# A minibinder against bacterial adenylate kinase

The target is a bacterial adenylate kinase: MRRLLFIGPPGAGKGTQAALVASRLQIPHISTGEMFRFHVSSGTDLGQQVDALLEAGTYVPDELTVAMLAERLQEPDTASGFILDGFPRTANQVAALDELLGDGLDRVVLFDVKEDALVDRMLARGRVDDTEDTIRRRFRIYEEETAPLLDIYKSRGLVVEVDGLGEIDEVTDLVLEALNR

The starting design is a 72-residue minibinder: MVEEIIKLIEEKGFELEASGKYFYFFKNKDGDIAFILLLREGKILYRIIKLEKIKDYDKLLDFLIIYFGDDD

In silico complex, binder last:
């Protein structure tokens, strides 16, 4: 069973790598961003709750994020494992994930890439949404919410670090090698 | 089509505050109204919100950036 979490700063390629590694391991890539967008676009009961909160100008509480994930983890394709991307992001969410899984995660893959390299990379790709202010806000979000979780997972001995700079296939092979230890 | 909608919003006096692959967040010049576009496959969803109704502006914006911004 491979219950994996991918963590890294914005632009590190963690979502790309999660999809490629998930395909190689024949397990699903579970992205909370994709789940939110699916539920909102499909108008599911959970999507309608998210919509109502956004229309009221409020943030989405952890309970809804956990409910979406719990529903997803009941699907048969997750029985052999999965790769999480985008959850958990807080200590409360770590506790909620532990409760959902019982035995917890098997590994946390940390994509170790320096901020300066990522800022240059994100600006160079030329997307309309890649203004410097937006990019810096994304790094601040990562530092404030995600990086502290690494202390929790490191204390459990679950973290493997992978150099995220390089060709896509080379990074995929590094991830797979790290997971086989 | 999204480009035409963005132009109309800007002509009405809104300024882009933040955006991502699946969202655009605007505020008007008076700073009391937000206009939010959410993009989904083949559809554009919008919200108009008075800023005084937003409980935590930074958390709302961070939520959009995280889940609708597509930060690979």
């Amino acid at each position: 069973m491979r219950r994996l979490l991918f963590i890294g700063p914005p632009g590190a390629g963690k979502g790309t790598q999660a999809a490629l590694v998930a395909s190689r391991l024949q397990i699903p890539h579970i992205s909370t961003g994709e789940m939110f967008r699916f539920h909102v676009s499909s108008g599911t009961d959970l999507g309608q709750q998210v919509d109502a909160l956004l229309e009221a100008g409020t943030y989405v509480p952890d309970e809804l994020t956990v409910a979406m994930l719990a529903e997803r983890l009941q699907e048969p394709d997750t029985a052999s494992g999965f790769i999480l991307d985008g959850f958990p992001r807080t200590a409360n969410q770590v506790a909620a994930l532990d409760e959902l899984l019982g035995d917890g995660l098997d590994r946390v893959v940390l994509f170790d890439v320096k901020e300066d390299a990522l800022v240059d990379r994100m600006l160079a790709r030329g997307r309309v949404d890649d203004t410097e202010d937006t990019i810096r806000r994304r790094f601040r979000i990562y530092e404030e919410e995600t990086a502290p979780l690494l202390d929790i997972y490191k204390s459990r001995g679950l973290v493997v670090e992978v150099d995220g700079l390089g060709e896509i296939d080379e990074v995929t092979d590094l991830v797979l090698e790290a997971l086989n230890r | 089509m999204v480009e035409e909608i963005i132009k109309l919003i800007e002509e009405k006096g809104f300024e882009l505050e933040a955006s991502g692959k699946y969202f655009y967040f605007f505020k008007n010049k008076d700073g009391d109204i937000a206009f939010i576009l959410l993009l989904r496959e083949g559809k554009i969803l919008y919200r108009i919100i008075k800023l005084e109704k937003i409980k935590d502006y930074d958390k709302l914006l961070d939520f959009l950036i995280i889940y609708f911004g597509d930060d690979d």

The site takes in the target's glycine-rich phosphate-binding loop, around P9 to T16, and a stretch of helices and loops from T32 to V60 that presents the hydrophobic F36, L54 and V60. It extends to the target helix carrying T134, R137, R138 and I141. All the structures and outcomes here are computed, not measured.

In the starting model, the binder lays its helix 2 along this site, its sheet meets target R37, S41, D51 and E55, and its acidic tail reaches the phosphate-binding loop. Every change is made in the binder, and each mutant is built on and compared with the incumbent, the best design so far.

## Helix 2 and the neighbouring strands

The first mutant combines S to Y at position 19, I to R at position 54 and I to Y at position 66, and computed binding goes down. In the incumbent, S19 on strand 1 only grazes target D129, T134 and R138. The binder's loop residue I54 rests on target G57, and its I66, on helix 2, sits against target R89 and I141.

The mutant cannot be placed reliably, so there are no new contacts to read. Tyrosine may be too bulky at either position, but any of the three changes could be responsible. The starting design stays.

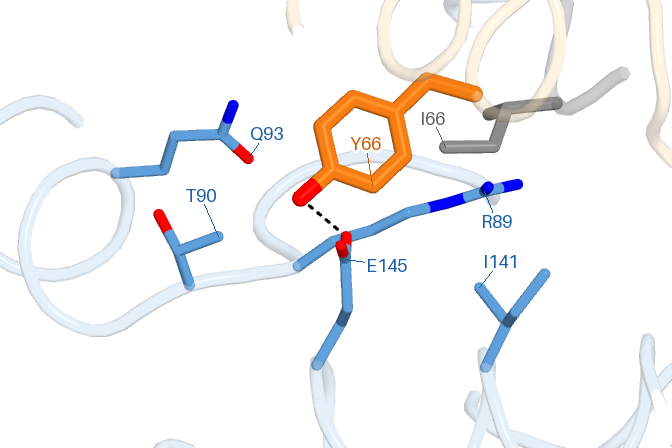
I to Y at binder position 66, with the old side chain in gray, the new one in orange, and target R89, T90, Q93, I141 and E145 in blue. Throughout, dashed lines are the polar contacts of just the one model drawn; the text counts only contacts that most of the models share.

With R to H at position 47, I to R at position 54 and F to M at position 63, the modelled interaction gets weaker. Binder R47, on strand 4, normally forms salt bridges with target D51 and E55, while binder F63, on helix 2, lies against target F36, L54 and V60. Histidine is shorter than arginine and mostly neutral, and methionine replaces a rigid ring with a flexible chain, so both contacts could suffer. No dependable pose confirms that, and the arginine at 54, shared with the previous mutant, is also a suspect. None of the changes is kept.

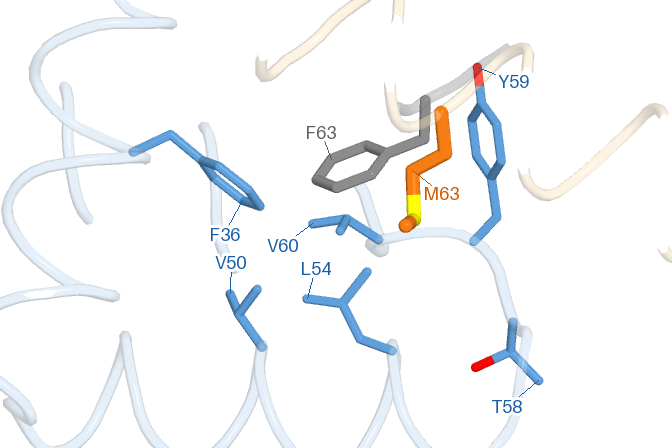
F to M at binder position 63, with target F36, V50, L54, T58, Y59 and V60.

## Helix 1, the loops and the tail

Changing L to E at position 8 leaves computed binding about where it was. This position is on helix 1, and neither side chain makes a lasting contact with the target, which probably explains why a new charge matters so little. The incumbent keeps its leucine.

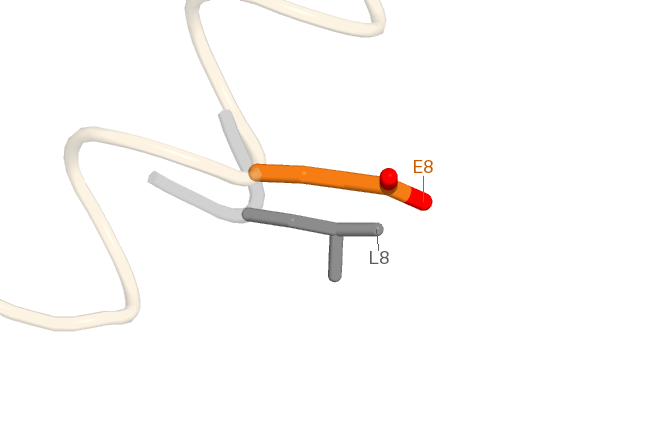
L to E at binder position 8, with no target residue near enough to draw.

G to R at position 69 is expected to hurt. Binder G69 lies between helix 2 and the acidic tail, just brushing target R138, and with arginine there the complex has no well-defined arrangement. The tail may need glycine's small size and backbone freedom, or the new positive charge may be unwelcome beside the target's arginine. Glycine stays.

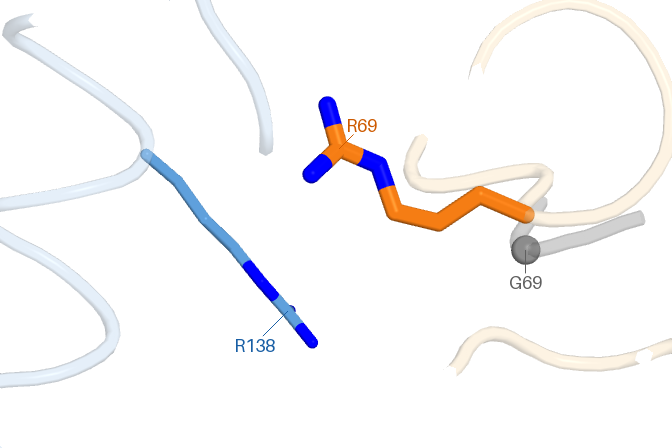
G to R at binder position 69, beside target R138.

The next mutant carries K to A at position 53, I to L at position 54 and D to Y at position 72, and it is expected to be a much weaker binder. The incumbent's K53 and I54 make modest loop contacts around target G57. Its D72 is far more involved, hydrogen bonding to the backbone of target G11, A12, G13, G15 and T16, and to the T16 side chain.

A loop built to cradle phosphate should suit a carboxylate much better than a large neutral ring, so losing D72 is the most plausible cause. That remains an inference, since the changes come together and the mutant's position on the target is uncertain. It is set aside.

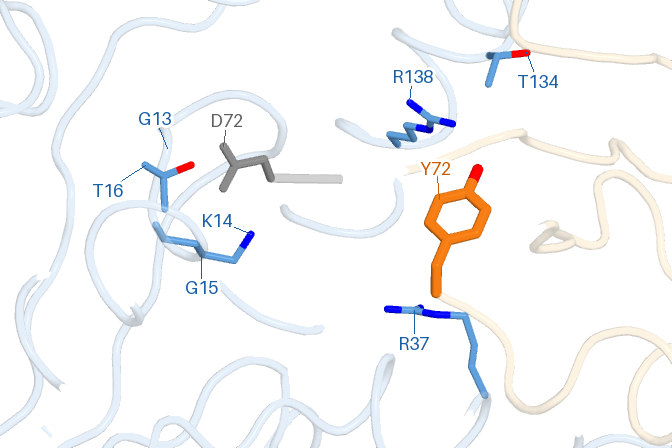
D to Y at binder position 72, with the mutant laid onto the earlier design's pose beside target G13, K14, G15, T16, R37, T134 and R138.

## The patch around target L54

F to L at position 63 is expected to help. The leucine keeps the contacts with target L54 and V60 and trades target F36 for L53, so the patch still has a hydrophobic partner. Elsewhere, binder R40 gains a salt bridge with target E34, and binder L45 meets target S41. Against that, binder E41 comes near the like charge of target E34, binder R47 lets go of target E55, and binder K55 loses its backbone hydrogen bond with target G57.

The benefit may therefore come from how the whole binder settles as much as from the leucine's own fit. This mutant becomes the incumbent.

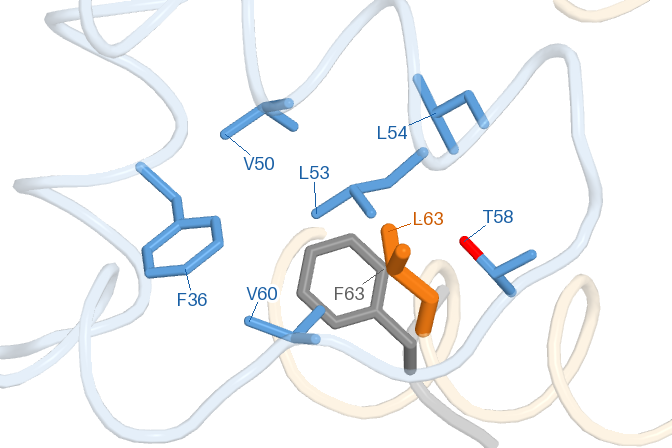
F to L at binder position 63, among target F36, V50, L53, L54, T58 and V60.

On that background, R to Y at position 47 sends computed binding down. The arginine's salt bridge with target D51 becomes a hydrogen bond, and the ring lies against target L54 and E55. Meanwhile, binder R40 and E41 both lose touch with target E34, and binder L64 comes off target L54. In this setting the new packing apparently does not repay the lost charge pairing, and the incumbent retains R47.

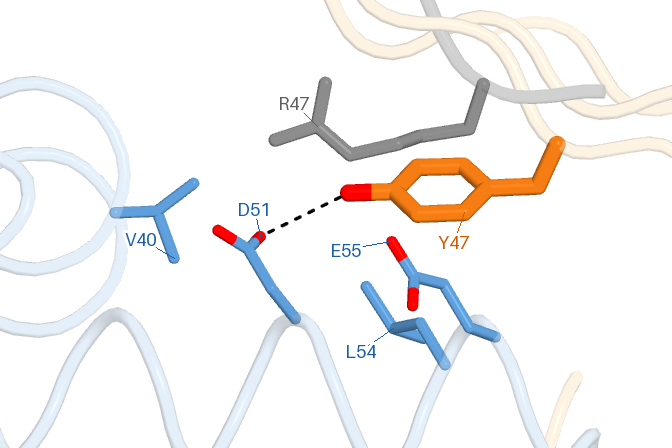
R to Y at binder position 47, with target V40, D51, L54 and E55.

## Along the target helix carrying R137

After I to S at position 65, the modelled interaction is weaker. Binder I65 projects from helix 2 onto target R137, R138 and I141, where the arginine stems and the isoleucine offer a nonpolar surface. Serine makes no persistent contact, and neighbouring binder I66 loses target R89. A small polar side chain seems unable to fill this space, and isoleucine is retained.

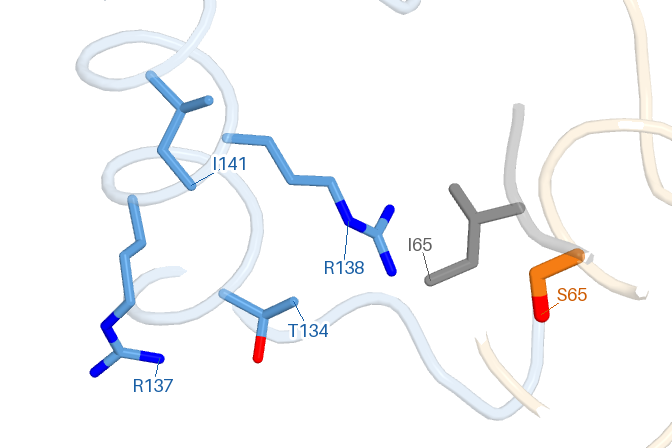
I to S at binder position 65, facing target T134, R137, R138 and I141.

D to E at position 58 makes computed binding fall sharply. At the start of helix 2, either acid forms a salt bridge and a backbone hydrogen bond with target R137, and the only contact lost is between binder L64 and target L54. The extra methylene might displace the helix, but the contacts do not explain so large a drop. Aspartate stays.

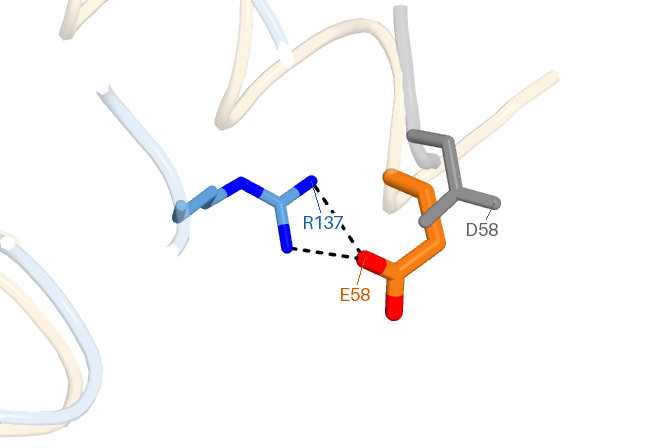
D to E at binder position 58, next to target R137.

## The binder's loops, sheet and helix 2

Together, E to L at position 41, K to Q at position 55 and L to R at position 64 are expected to hurt badly. In the incumbent's loops, E41 sits near target E34, while K55 bonds backbone to backbone with target A56 and leans on T58. Binder L64, on helix 2, touches target L54.

Removing an acid from beside another acid looks harmless, whereas putting arginine against a leucine looks costly. With no trustworthy pose for the mutant, though, the blame cannot be assigned. All three changes are dropped.

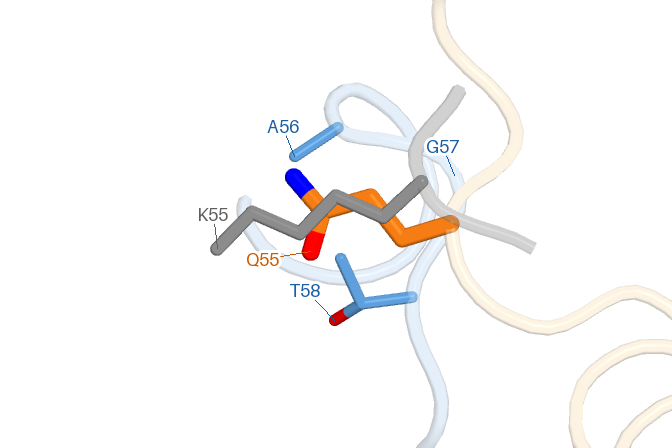
K to Q at binder position 55, alongside target A56, G57 and T58.

With I to E at position 65, the modelled interaction gets far weaker. The glutamate abandons target R137, R138 and I141 for a salt bridge with target R127, which also brings it near the negative charge of target D129. Binder L16 and S19 pick up contacts with target V128 and R127 respectively, while binder L64 loses target L54. Taken with the serine result, this suggests that position 65 needs nonpolar packing that a new salt bridge cannot replace. The incumbent stands.

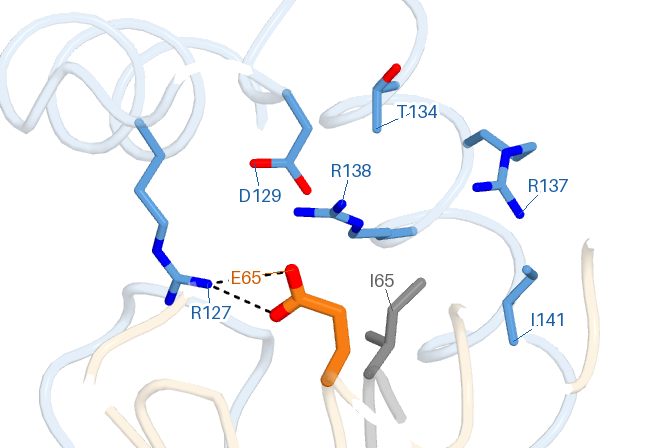
I to E at binder position 65, with target R127, D129, T134, R137, R138 and I141.

The mutant with F to Y at position 23 is expected to be a far weaker binder. The phenylalanine, on strand 2, has no stable contact with the target. The tyrosine just reaches target T134, and binder D70 gains a backbone hydrogen bond with target R138. Nothing in these contacts accounts for the loss, although the added hydroxyl might disturb the binder's own packing. Phenylalanine is kept.

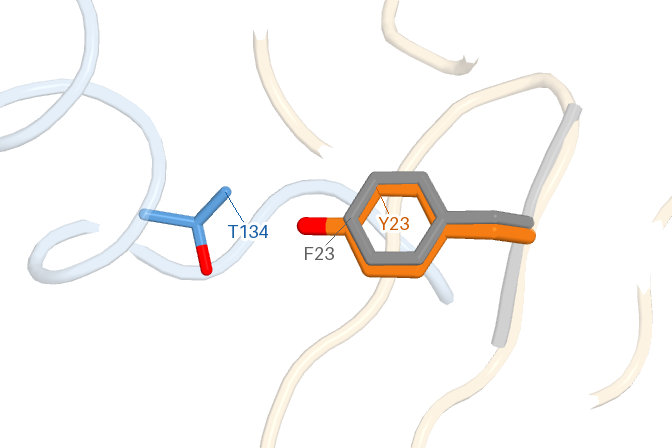
F to Y at binder position 23, near target T134.

When K to R at position 53, D to N at position 56 and L to M at position 64 are combined, computed binding goes down. In the loop, position 53 loses its slight contact with target A56, and position 56 gives up a backbone hydrogen bond with target G57, now only skimming A56 and G57. The methionine does not keep the leucine's contact with target L54.

Binder L63 also shifts from target V60 to Y59, and binder L45 leaves target V40, though binder S19 gains a hydrogen bond with target R138. This side of the interface appears to loosen, with no single change clearly responsible. The incumbent is unchanged.

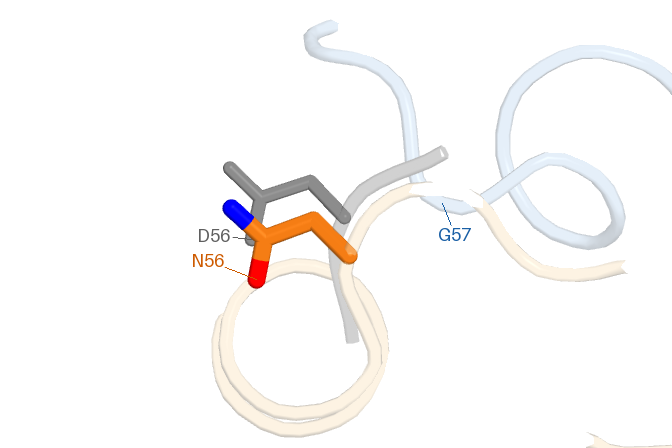
D to N at binder position 56, beside target G57.

E to H at position 17, D to N at position 56 and D to R at position 62 leave the modelled interaction much weaker. Position 17, on strand 1, is marginal either way, moving from near target T131 and D133 to near T134. Binder N56 again lacks the backbone bond with target G57. On helix 2, the aspartate's salt bridge with target R137 is gone, and the arginine instead pairs with target E144 and lies against Y59 and I141.

Binder L16 and S19 gain contacts around target D129 and R138, while binder K55 loses its bond with target A56. Reversing the charge beside target R137 is a likely cost, but it is not tested alone. The mutant is discarded.

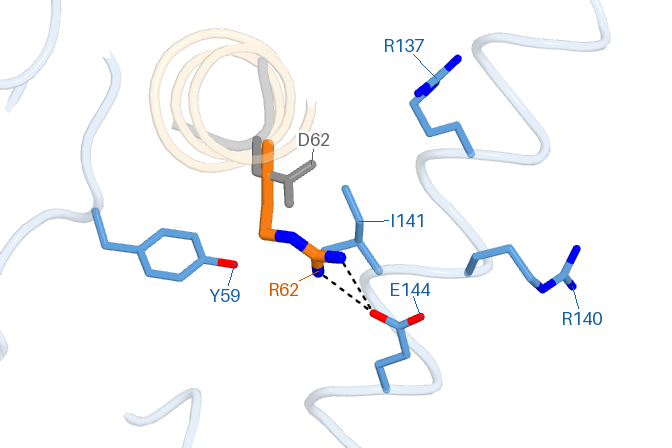
D to R at binder position 62, with target Y59, R137, R140, I141 and E144.

## Strand 4 and the middle of helix 2

The next mutant combines L to N at position 45, R to Y at position 47 and L to F at position 63, and computed binding goes up. On strand 4, the asparagine keeps the leucine's contact with target V40 but not with S41, which binder K43 now reaches. The tyrosine replaces the salt bridge to target D51 with a hydrogen bond and spreads over target D51, L54 and E55. The restored phenylalanine touches target F36 and V60, where leucine touched L53, L54 and V60. Binder K55 switches its backbone bond from target A56 back to G57, and binder I49 and L60 lose target E55 and L54 respectively.

The same tyrosine is predicted to hurt when introduced alone, so its neighbours appear to matter. Perhaps it covers target L54 while the phenylalanine covers target F36. The salt bridge from binder R40 to target E34 also survives this time. All three changes pass into the new incumbent.

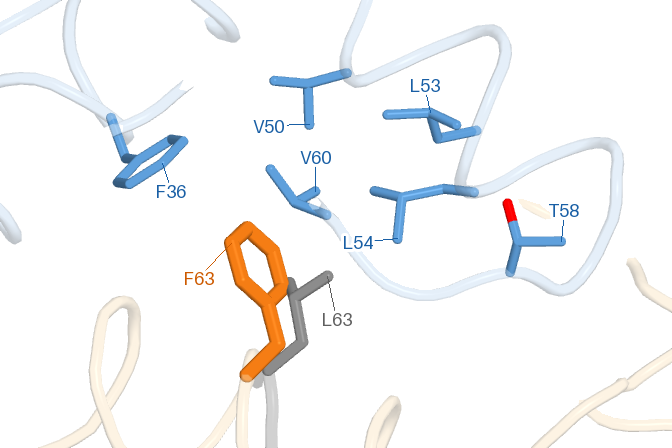
L to F at binder position 63, among target F36, V50, L53, L54, T58 and V60.

Y to F at position 22, F to I at position 63 and I to M at position 65 are together expected to hurt a great deal. Either ring at loop position 22 rests on target R37. The isoleucine at 63 keeps target V60 but exchanges F36 for Y59, and the methionine holds only target R138, losing T134, R137 and I141.

Binder S19 and G20 also lose backbone hydrogen bonds with target T134 and D129, although binder Y67 gains a hydrogen bond with target T65. Poorer packing along helix 2 is a reasonable reading, and it suggests that shape matters as well as hydrophobicity. The incumbent holds.

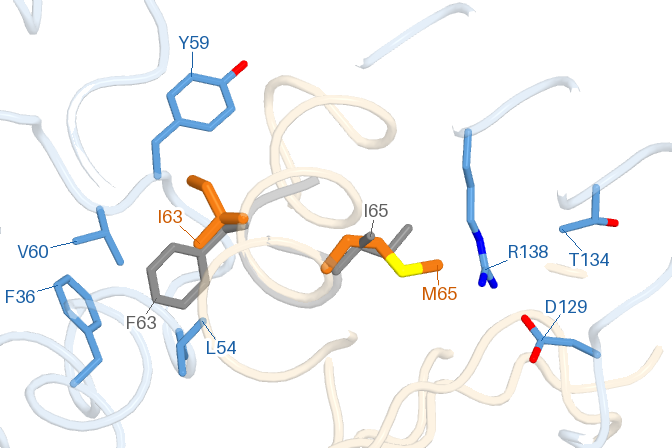
I to M at binder position 65 and F to I at position 63, with target F36, L54, Y59, V60, D129, T134 and R138.

## The whole interface

The best design overall has this sequence: MVEEIIKLIEEKGFELEASGKYFYFFKNKDGDIAFILLLREGKINYYIIKLEKIKDYDKLLDFLIIYFGDDD

Its modelled interface is a confident one, and it is expected to be a far stronger binder than the starting design. Because position 63 has returned to phenylalanine, the only net changes are L to N at position 45 and R to Y at position 47. The predicted gain belongs to that pair, with their separate shares unknown.

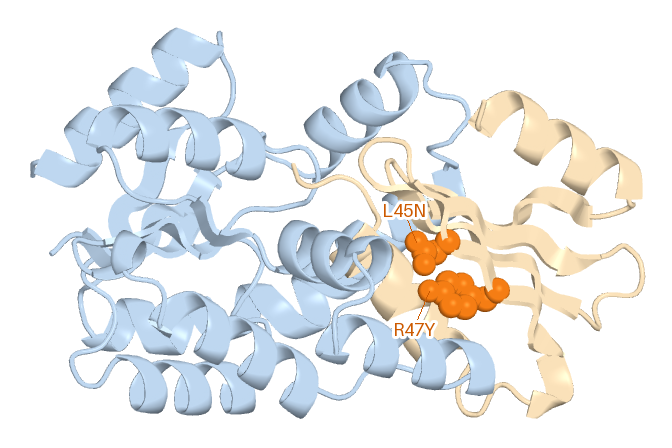
The final complex, with the target in pale blue, the binder in pale orange, and the side chains that differ from the start as orange spheres.

The predictions favor a binder whose helix 2 pairs short acids with well-fitted hydrophobic side chains. Aspartates at 58 and 62 engage target R137, and isoleucines at 65 and 66 sit around target I141. Phenylalanine or leucine at 63, depending on its neighbours, covers the patch at target V60, while binder Y67 and F68, never varied here, lie by target F36 and R37. On the sheet, the favored arrangement has N45 and Y47 together with F63, and binder R40 paired with target E34. The tail does best with glycine at 69 and a terminal aspartate in the phosphate-binding loop.

The predictions disfavor serine or glutamate at 65, arginine at 69, and even the mild-looking glutamate at 58 and tyrosine at 23. Less certainly, because these come with other changes, they also argue against arginine at 54, 62 or 64 and against a bulky neutral residue in place of the aspartate at 72.